Interviewer: The target is an Acinetobacter HTH lysR-type domain-containing protein, possibly just one domain of it: MDRNLQFLAPLNGINEKRLRYFYTVMMFGSMRKAADILNIEQSAMSRQIQLFESELKINLFKRKGRHIIPTEAAYLVLEYFKENKNRENELFDSLT

The starting design is an 86-residue minibinder: SLSEFDFEKFFSKEQRKLYDEPVKLIEEFVKKVRKTKDKEEKEKLLKEFAKEFPPVLKEAKSKGMPSVMIVLLEDVFDFVLEFHAN

Modelled complex:
Amino acid sequence: MDRNLQFLAPLNGINEKRLRYFYTVMMFGSMRKAADILNIEQSAMSRQIQLFESELKINLFKRKGRHIIPTEAAYLVLEYFKENKNRENELFDSLT
Amino acid sequence: SLSEFDFEKFFSKEQRKLYDEPVKLIEEFVKKVRKTKDKEEKEKLLKEFAKEFPPVLKEAKSKGMPSVMIVLLEDVFDFVLEFHAN
Repeated sequence: MDRNLQFLAPLNGINEKRLRYFYTVMMFGSMRKAADILNIEQSAMSRQIQLFESELKINLFKRKGRHIIPTEAAYLVLEYFKENKNRENELFDSLT
Repeated sequence: SLSEFDFEKFFSKEQRKLYDEPVKLIEEFVKKVRKTKDKEEKEKLLKEFAKEFPPVLKEAKSKGMPSVMIVLLEDVFDFVLEFHAN
């Protein structure tokens, strides 16, 4: 694990569905767009993101003017779960 | 009035351009599905999207799309398909 990612070590057991809501906001650049893509209310998307931030005890988004932007921690979370997915893929490939 | 995140801090201009087409494809699919009330036509759209998206991502991957963007797009693609299939 990269030294810069060690503070994320307690992320075992993270709700995978909440992670996917986070990914959708990151992809589409706003709570409203992500909610529209998933055909849910913006308040429901915001709640899912707030629950994920509470679970991690980390702020993933911050205000910049009238918009939100990802924090540095948001990008570290992406990198952490990318590395976990790569590790799983390597294990699977070794078993097949 | 919609804003997009600025990836400039983490990715080159060339890498960011590879992201545009997969994202646009997802957006176009969702717009079509939301307009469609016929169940059979909706299922046809889902099948077409499931066939169309993977080659687009594969091409972007071969052109050097960063692996974190690939993981993000794959997971969101699966999520969008699952959500709209129900």

How does it sit?

Designer: Its first and third helices cover a largely hydrophobic patch around the target's Tyr23, Met27, Phe28 and Ile37. Binder Glu27 and Glu82 form salt bridges with target Lys33 and Arg20, and an N-terminal loop reaches target Tyr75. All structures and binding changes here are predictions, not measurements. Each trial is compared with the reference, the best design so far.

Interviewer: Does F5Y+L72Y+D75N gain or lose affinity?

Designer: It loses predicted affinity. Binder Phe5 packed near target Ile69, Leu72 against target Tyr23 and Met27, and Asp75 against that same tyrosine. The variant has no reliable pose, so the cause is unclear.

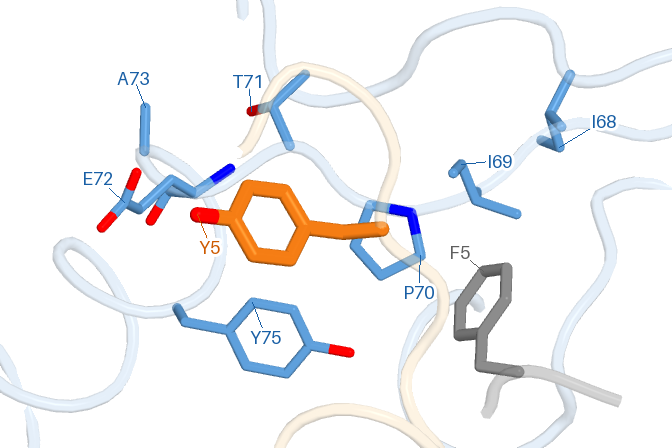
F5Y laid onto the earlier pose near target Ile69 and Pro70, with the old side chain gray, the new orange and target residues blue. Here and below, any dashes link polar atoms that lie close in one sampled model; the discussion ignores those that don't recur across predictions.

Interviewer: Is F5H+V76E likely to be harmful?

Designer: Yes, the predicted harm is large, and the pose is uncertain. Binder Val76 lay against target Tyr23 and Met27, where burying a charge is probably costly, though histidine also makes the loop less hydrophobic.

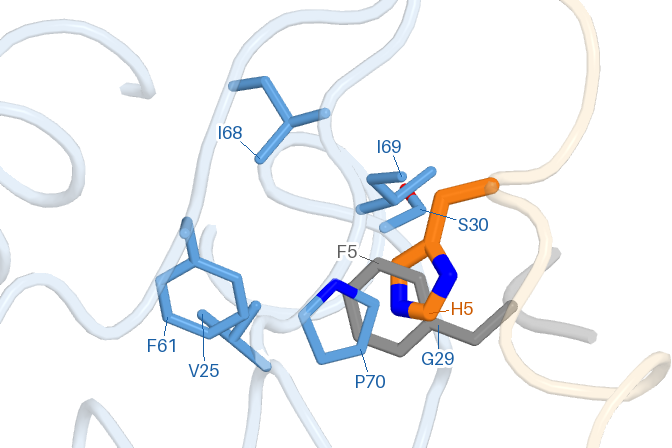
F5H near target Val25, Ile69 and Pro70.

Interviewer: Is I26W+L73Y an upgrade or a downgrade?

Designer: A large predicted downgrade, again without a trustworthy pose. Both original side chains touched target Met27, and two bulky rings may not fit there.

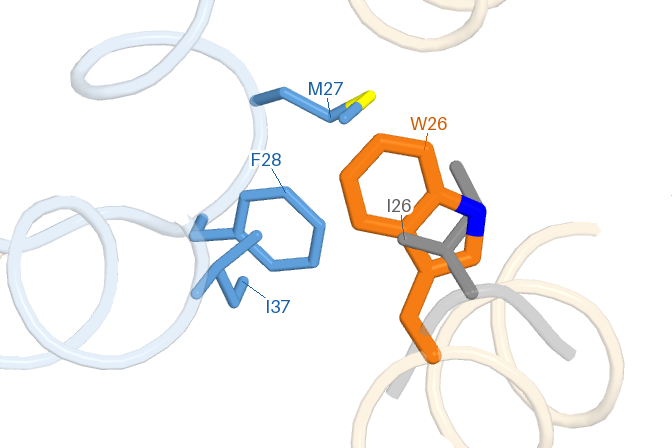
I26W near target Met27, Phe28 and Ile37.

Interviewer: Is V80M+E82D an improvement or a regression?

Designer: Neither; it is modelled on par, so the reference stays. Binder Met80, like valine, only grazes target Ile37. The pose shifts and the shorter Asp82 loses the bridge to target Arg20, but a new one between binder Lys9 and target Glu72 may compensate.

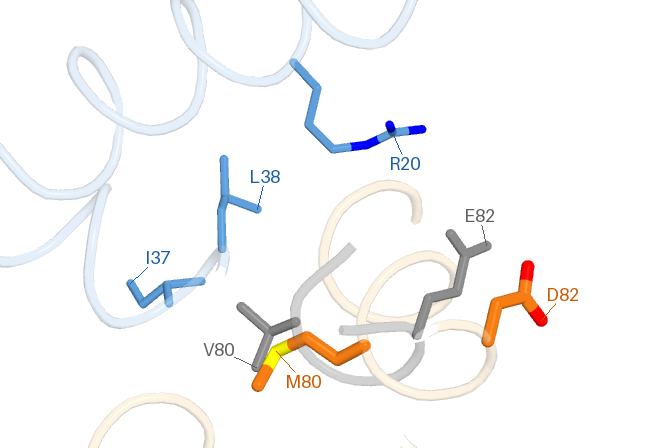
V80M+E82D near target Arg20, Ile37 and Leu38.

Interviewer: Suppose L2N+P22A were present. Would this be a poorer binder?

Designer: No, a far better one by prediction, and it becomes the reference. Neither position had a steady contact. Now binder Asn2 makes a backbone hydrogen bond with target Lys62, and in a shifted pose binder Ala22 brushes target Met27 while Val23 packs against it. Removing proline may regularize the first helix, but neither mutation is tested alone.

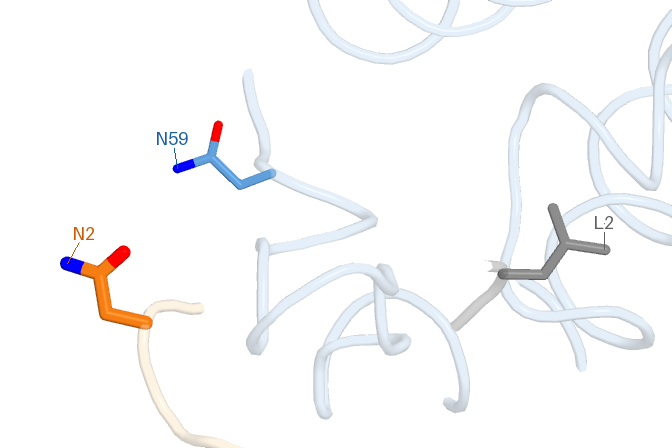
L2N near target Asn59, with the old binder laid onto the new pose.

Interviewer: How does V23T+D75R stack up against the reference?

Designer: Roughly level in predicted binding, so it isn't kept. Binder Thr23, shaped like valine, still meets target Met27 and Phe28. Arg75 gives up aspartate's bridge to target Lys85 but stays against target Tyr23.

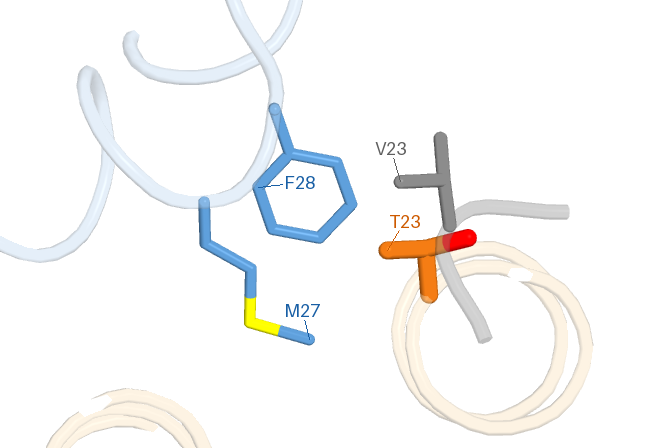
V23T near target Met27 and Phe28.

Interviewer: Does F5H+F79M gain or lose affinity?

Designer: It is predicted to lose affinity. Binder position 5 lets go of target Tyr75, while position 79 keeps target Arg20 but trades Tyr23 for Leu38. Either phenylalanine's broad hydrophobic face could be missed.

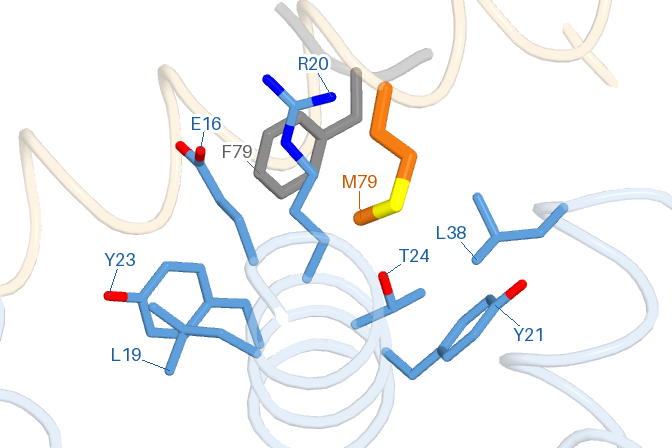
F79M near target Arg20, Tyr23 and Leu38.

Interviewer: Is Y19L+A22M+V76F likely to be harmful?

Designer: Yes, likely very harmful in the model. Binder Leu19 lacks tyrosine's hydroxyl and loses the hydrogen bond to target Met27's backbone, and Met22 finds no steady partner. Phe76 touches more of the target than valine did, but the pose shifts and binder Val23 and Ile26 leave that methionine. Extra reach need not mean better fit.

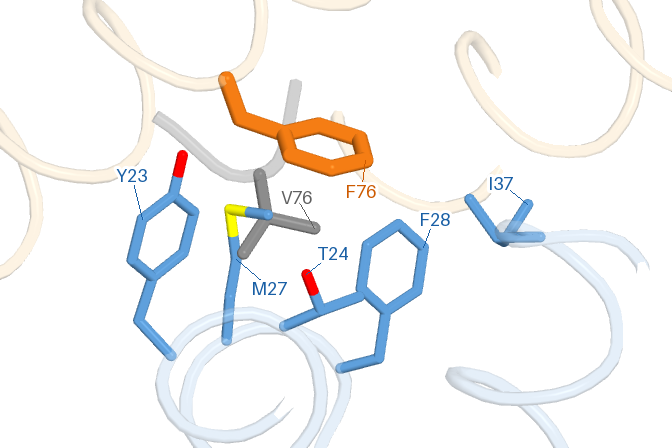
V76F near target Tyr23, Thr24, Met27, Phe28 and Ile37.

Interviewer: Is Y19L+V30I an upgrade or a downgrade?

Designer: A large computed downgrade. Binder Ile30 meets target Ile37 just as valine did. Leu19 again loses the hydrogen bond, and binder Val23 and Ile26 again slip off target Met27. That repetition points to Y19L without isolating it.

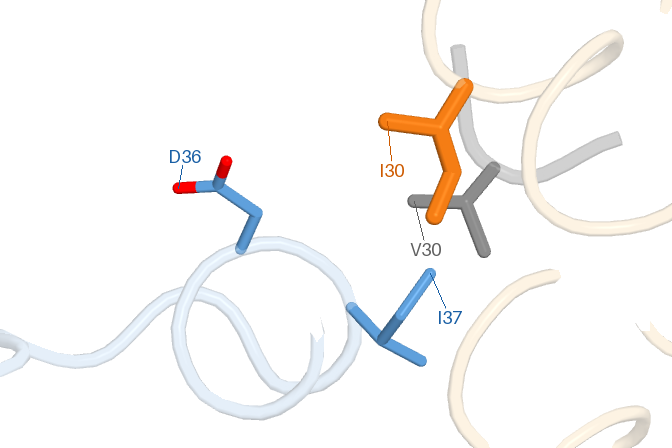
V30I near target Asp36 and Ile37.

Interviewer: Is V68K+F83A an improvement or a regression?

Designer: A predicted improvement, and the new reference. Binder Lys68 keeps valine's packing on target Leu78 and Glu79, reaches Lys82, and forms a salt bridge with that glutamate, a plausible benefit. Position 83 moves from target Asn39 to Leu38. Binder Tyr19 loses its contacts here, so its hydrogen bond isn't indispensable.

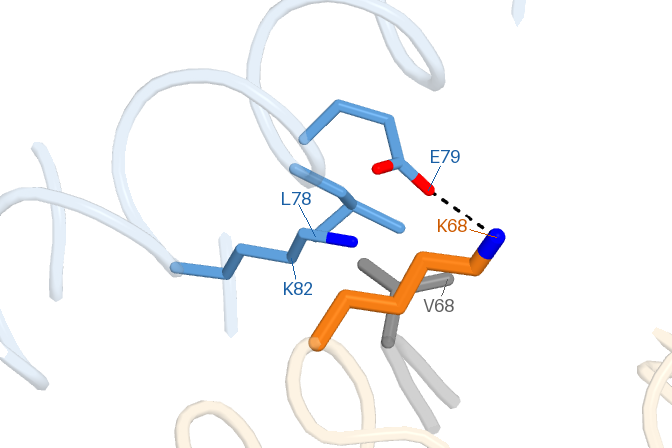
V68K near target Leu78, Glu79 and Lys82.

Interviewer: With V23G+V71F+D75E, would it become a poorer binder?

Designer: No, it is expected to bind better, and all three carry forward. Binder Val71 touched target Tyr23 and Lys85; phenylalanine adds Leu78, Phe81 and Lys82, apparently filling a broad hydrophobic site. Binder Gly23 gives up most packing on target Met27 and Phe28, Glu75 stays on target Tyr23, and Tyr19's hydrogen bond returns. The new ring is the likeliest contributor, though that is an inference.

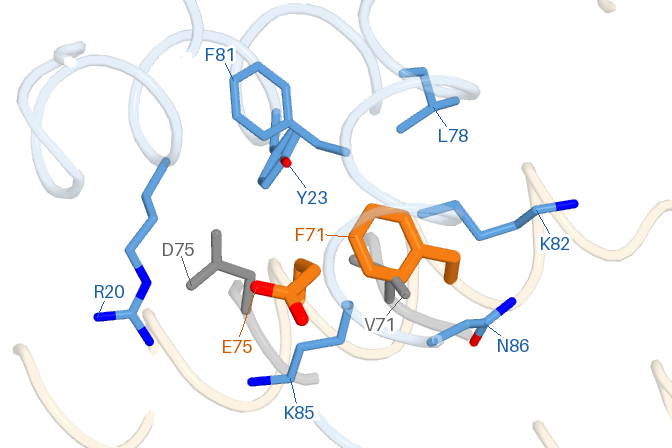
V71F+D75E near target Tyr23, Leu78, Phe81, Lys82 and Lys85.

Interviewer: How does Y19W+E27L+E75D stack up against the reference?

Designer: Behind it in predicted binding. Binder Trp19 packs against target Met27 without tyrosine's hydrogen bond, and Leu27 keeps its packing but cannot pair with target Lys33. Binder Asp75 gains a bridge to target Arg20, which seems insufficient compensation.

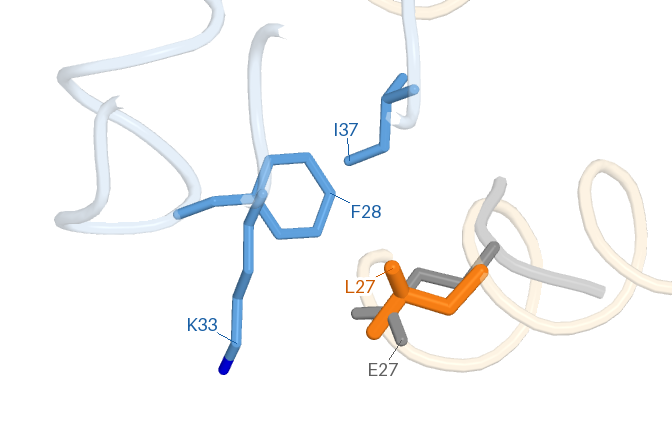
E27L near target Phe28, Lys33 and Ile37.

Interviewer: Does E4N+R34K gain or lose affinity?

Designer: Neither; predicted affinity is about unchanged, and the reference stands. Binder Lys34 keeps arginine's hydrogen bond to target Asp36's backbone and adds a salt bridge to that residue. Binder Asn4 contributes little contact, while the loop loses its hold on target Glu72 and Lys64, perhaps cancelling the gain.

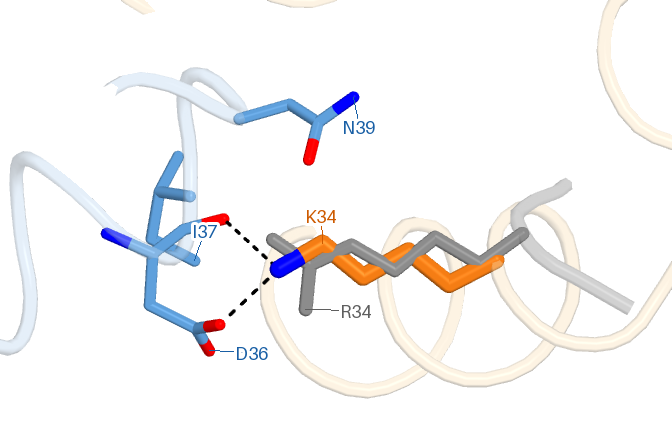
R34K near target Asp36, Ile37 and Asn39.

Interviewer: Is E4N+E27I+H84M likely to be harmful?

Designer: No, it is modelled as neutral and isn't adopted. Binder position 4 stays unengaged, and Ile27 keeps target Phe28 but loses Ile37 and Lys33. Binder Met84 drops histidine's hydrogen bond to target Ile37's backbone, but binder Arg34 supplies one instead.

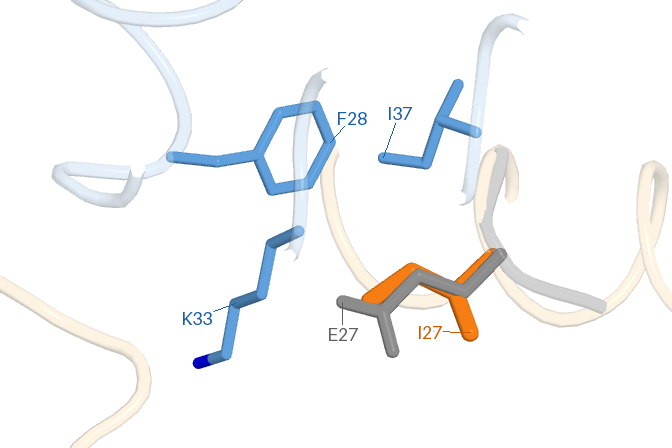
E27I near target Phe28, Lys33 and Ile37.

Interviewer: Is S3V+D6A an upgrade or a downgrade?

Designer: Neither; a sideways move by prediction, so the reference holds. Binder position 3 has no steady partner either way. Position 6 exchanges a salt bridge with target Lys64 for packing on target Tyr75, possibly an even trade.

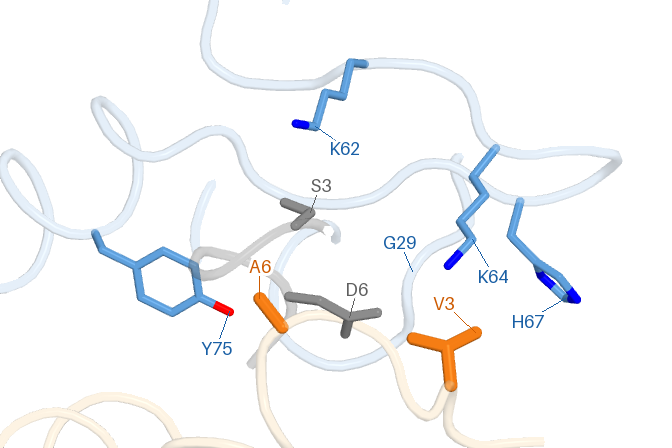
S3V+D6A near target Lys64 and Tyr75.

Interviewer: Is E27D+E82P an improvement or a regression?

Designer: A predicted regression. Binder Asp27 keeps the bridge to target Lys33, but loses packing on target Phe28 and Ile37 and sits near the like-charged Asp36. Binder Pro82 loses target Arg20. Since losing that bridge was tolerated with aspartate, helix distortion by proline or the change at 27 seems more likely responsible.

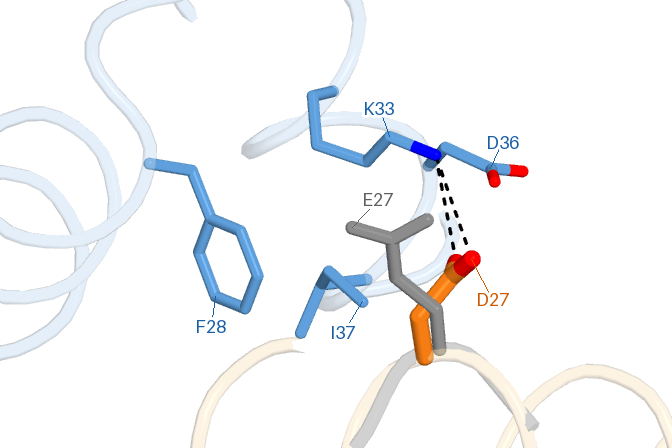
E27D near target Phe28, Lys33, Asp36 and Ile37.

Interviewer: Suppose E27F+F71Y+D78E were present. Would binding be poorer?

Designer: No, it is predicted to be about as good, and the reference stays. Binder Tyr71 keeps phenylalanine's contacts and adds a hydrogen bond to target Tyr23. Binder Phe27 retains target Ile37 but loses Phe28 and Lys33, which may offset that. Binder position 78 still only skims target Arg20.

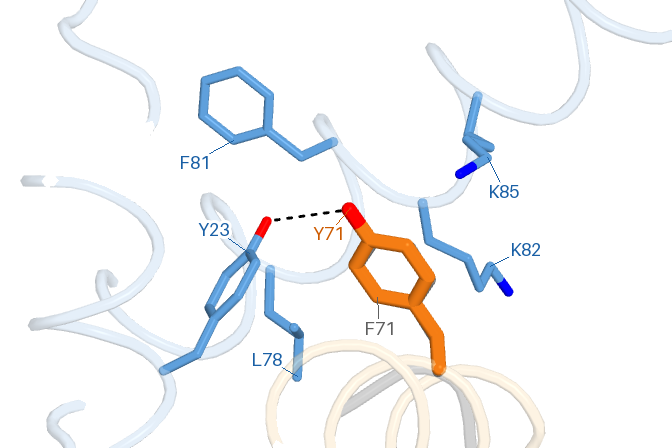
F71Y near target Tyr23, Leu78, Phe81, Lys82 and Lys85.

Interviewer: Which design is best overall?

Designer: The one carrying L2N+P22A+V23G+V68K+V71F+D75E+F83A. It has a confidently modelled interface and is predicted to bind far better than the start: SNSEFDFEKFFSKEQRKLYDEAGKLIEEFVKKVRKTKDKEEKEKLLKEFAKEFPPVLKEAKSKGMPSKMIFLLEEVFDFVLEAHAN

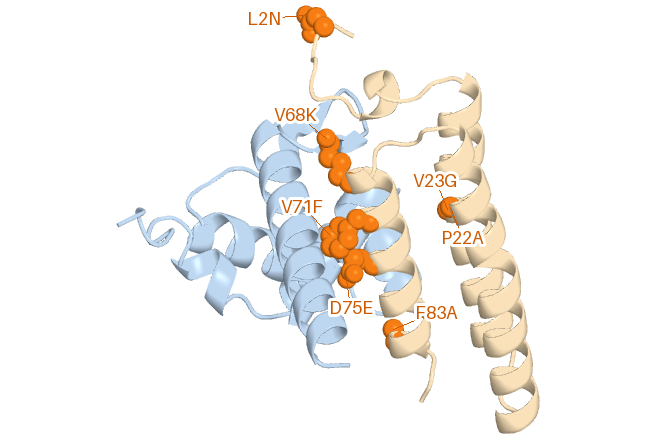
The final complex, with the target pale blue, the binder pale orange and side chains that differ from the start as orange spheres.

Interviewer: What does this target want from a binder?

Designer: The predictions favor hydrophobic coverage of the target's Tyr23, Met27 and their neighbors. On the binder, that means aliphatic side chains at 26, 72, 73 and 76, an aromatic ring at 71, and phenylalanine retained at 5 and 79. They also favor tyrosine at 19, which can both pack and hydrogen bond, alanine over proline at 22, and lysine at 68 near target Glu79. Glutamate at 27 combines packing with charge pairing, although individual salt bridges often appear expendable.

Because mutations came in groups, the warnings are inferences. The predictions argue against bulky rings at 26, 72, 73 or 76, charge at 76, leucine at 19, histidine at 5, aspartate at 27 and proline at 82.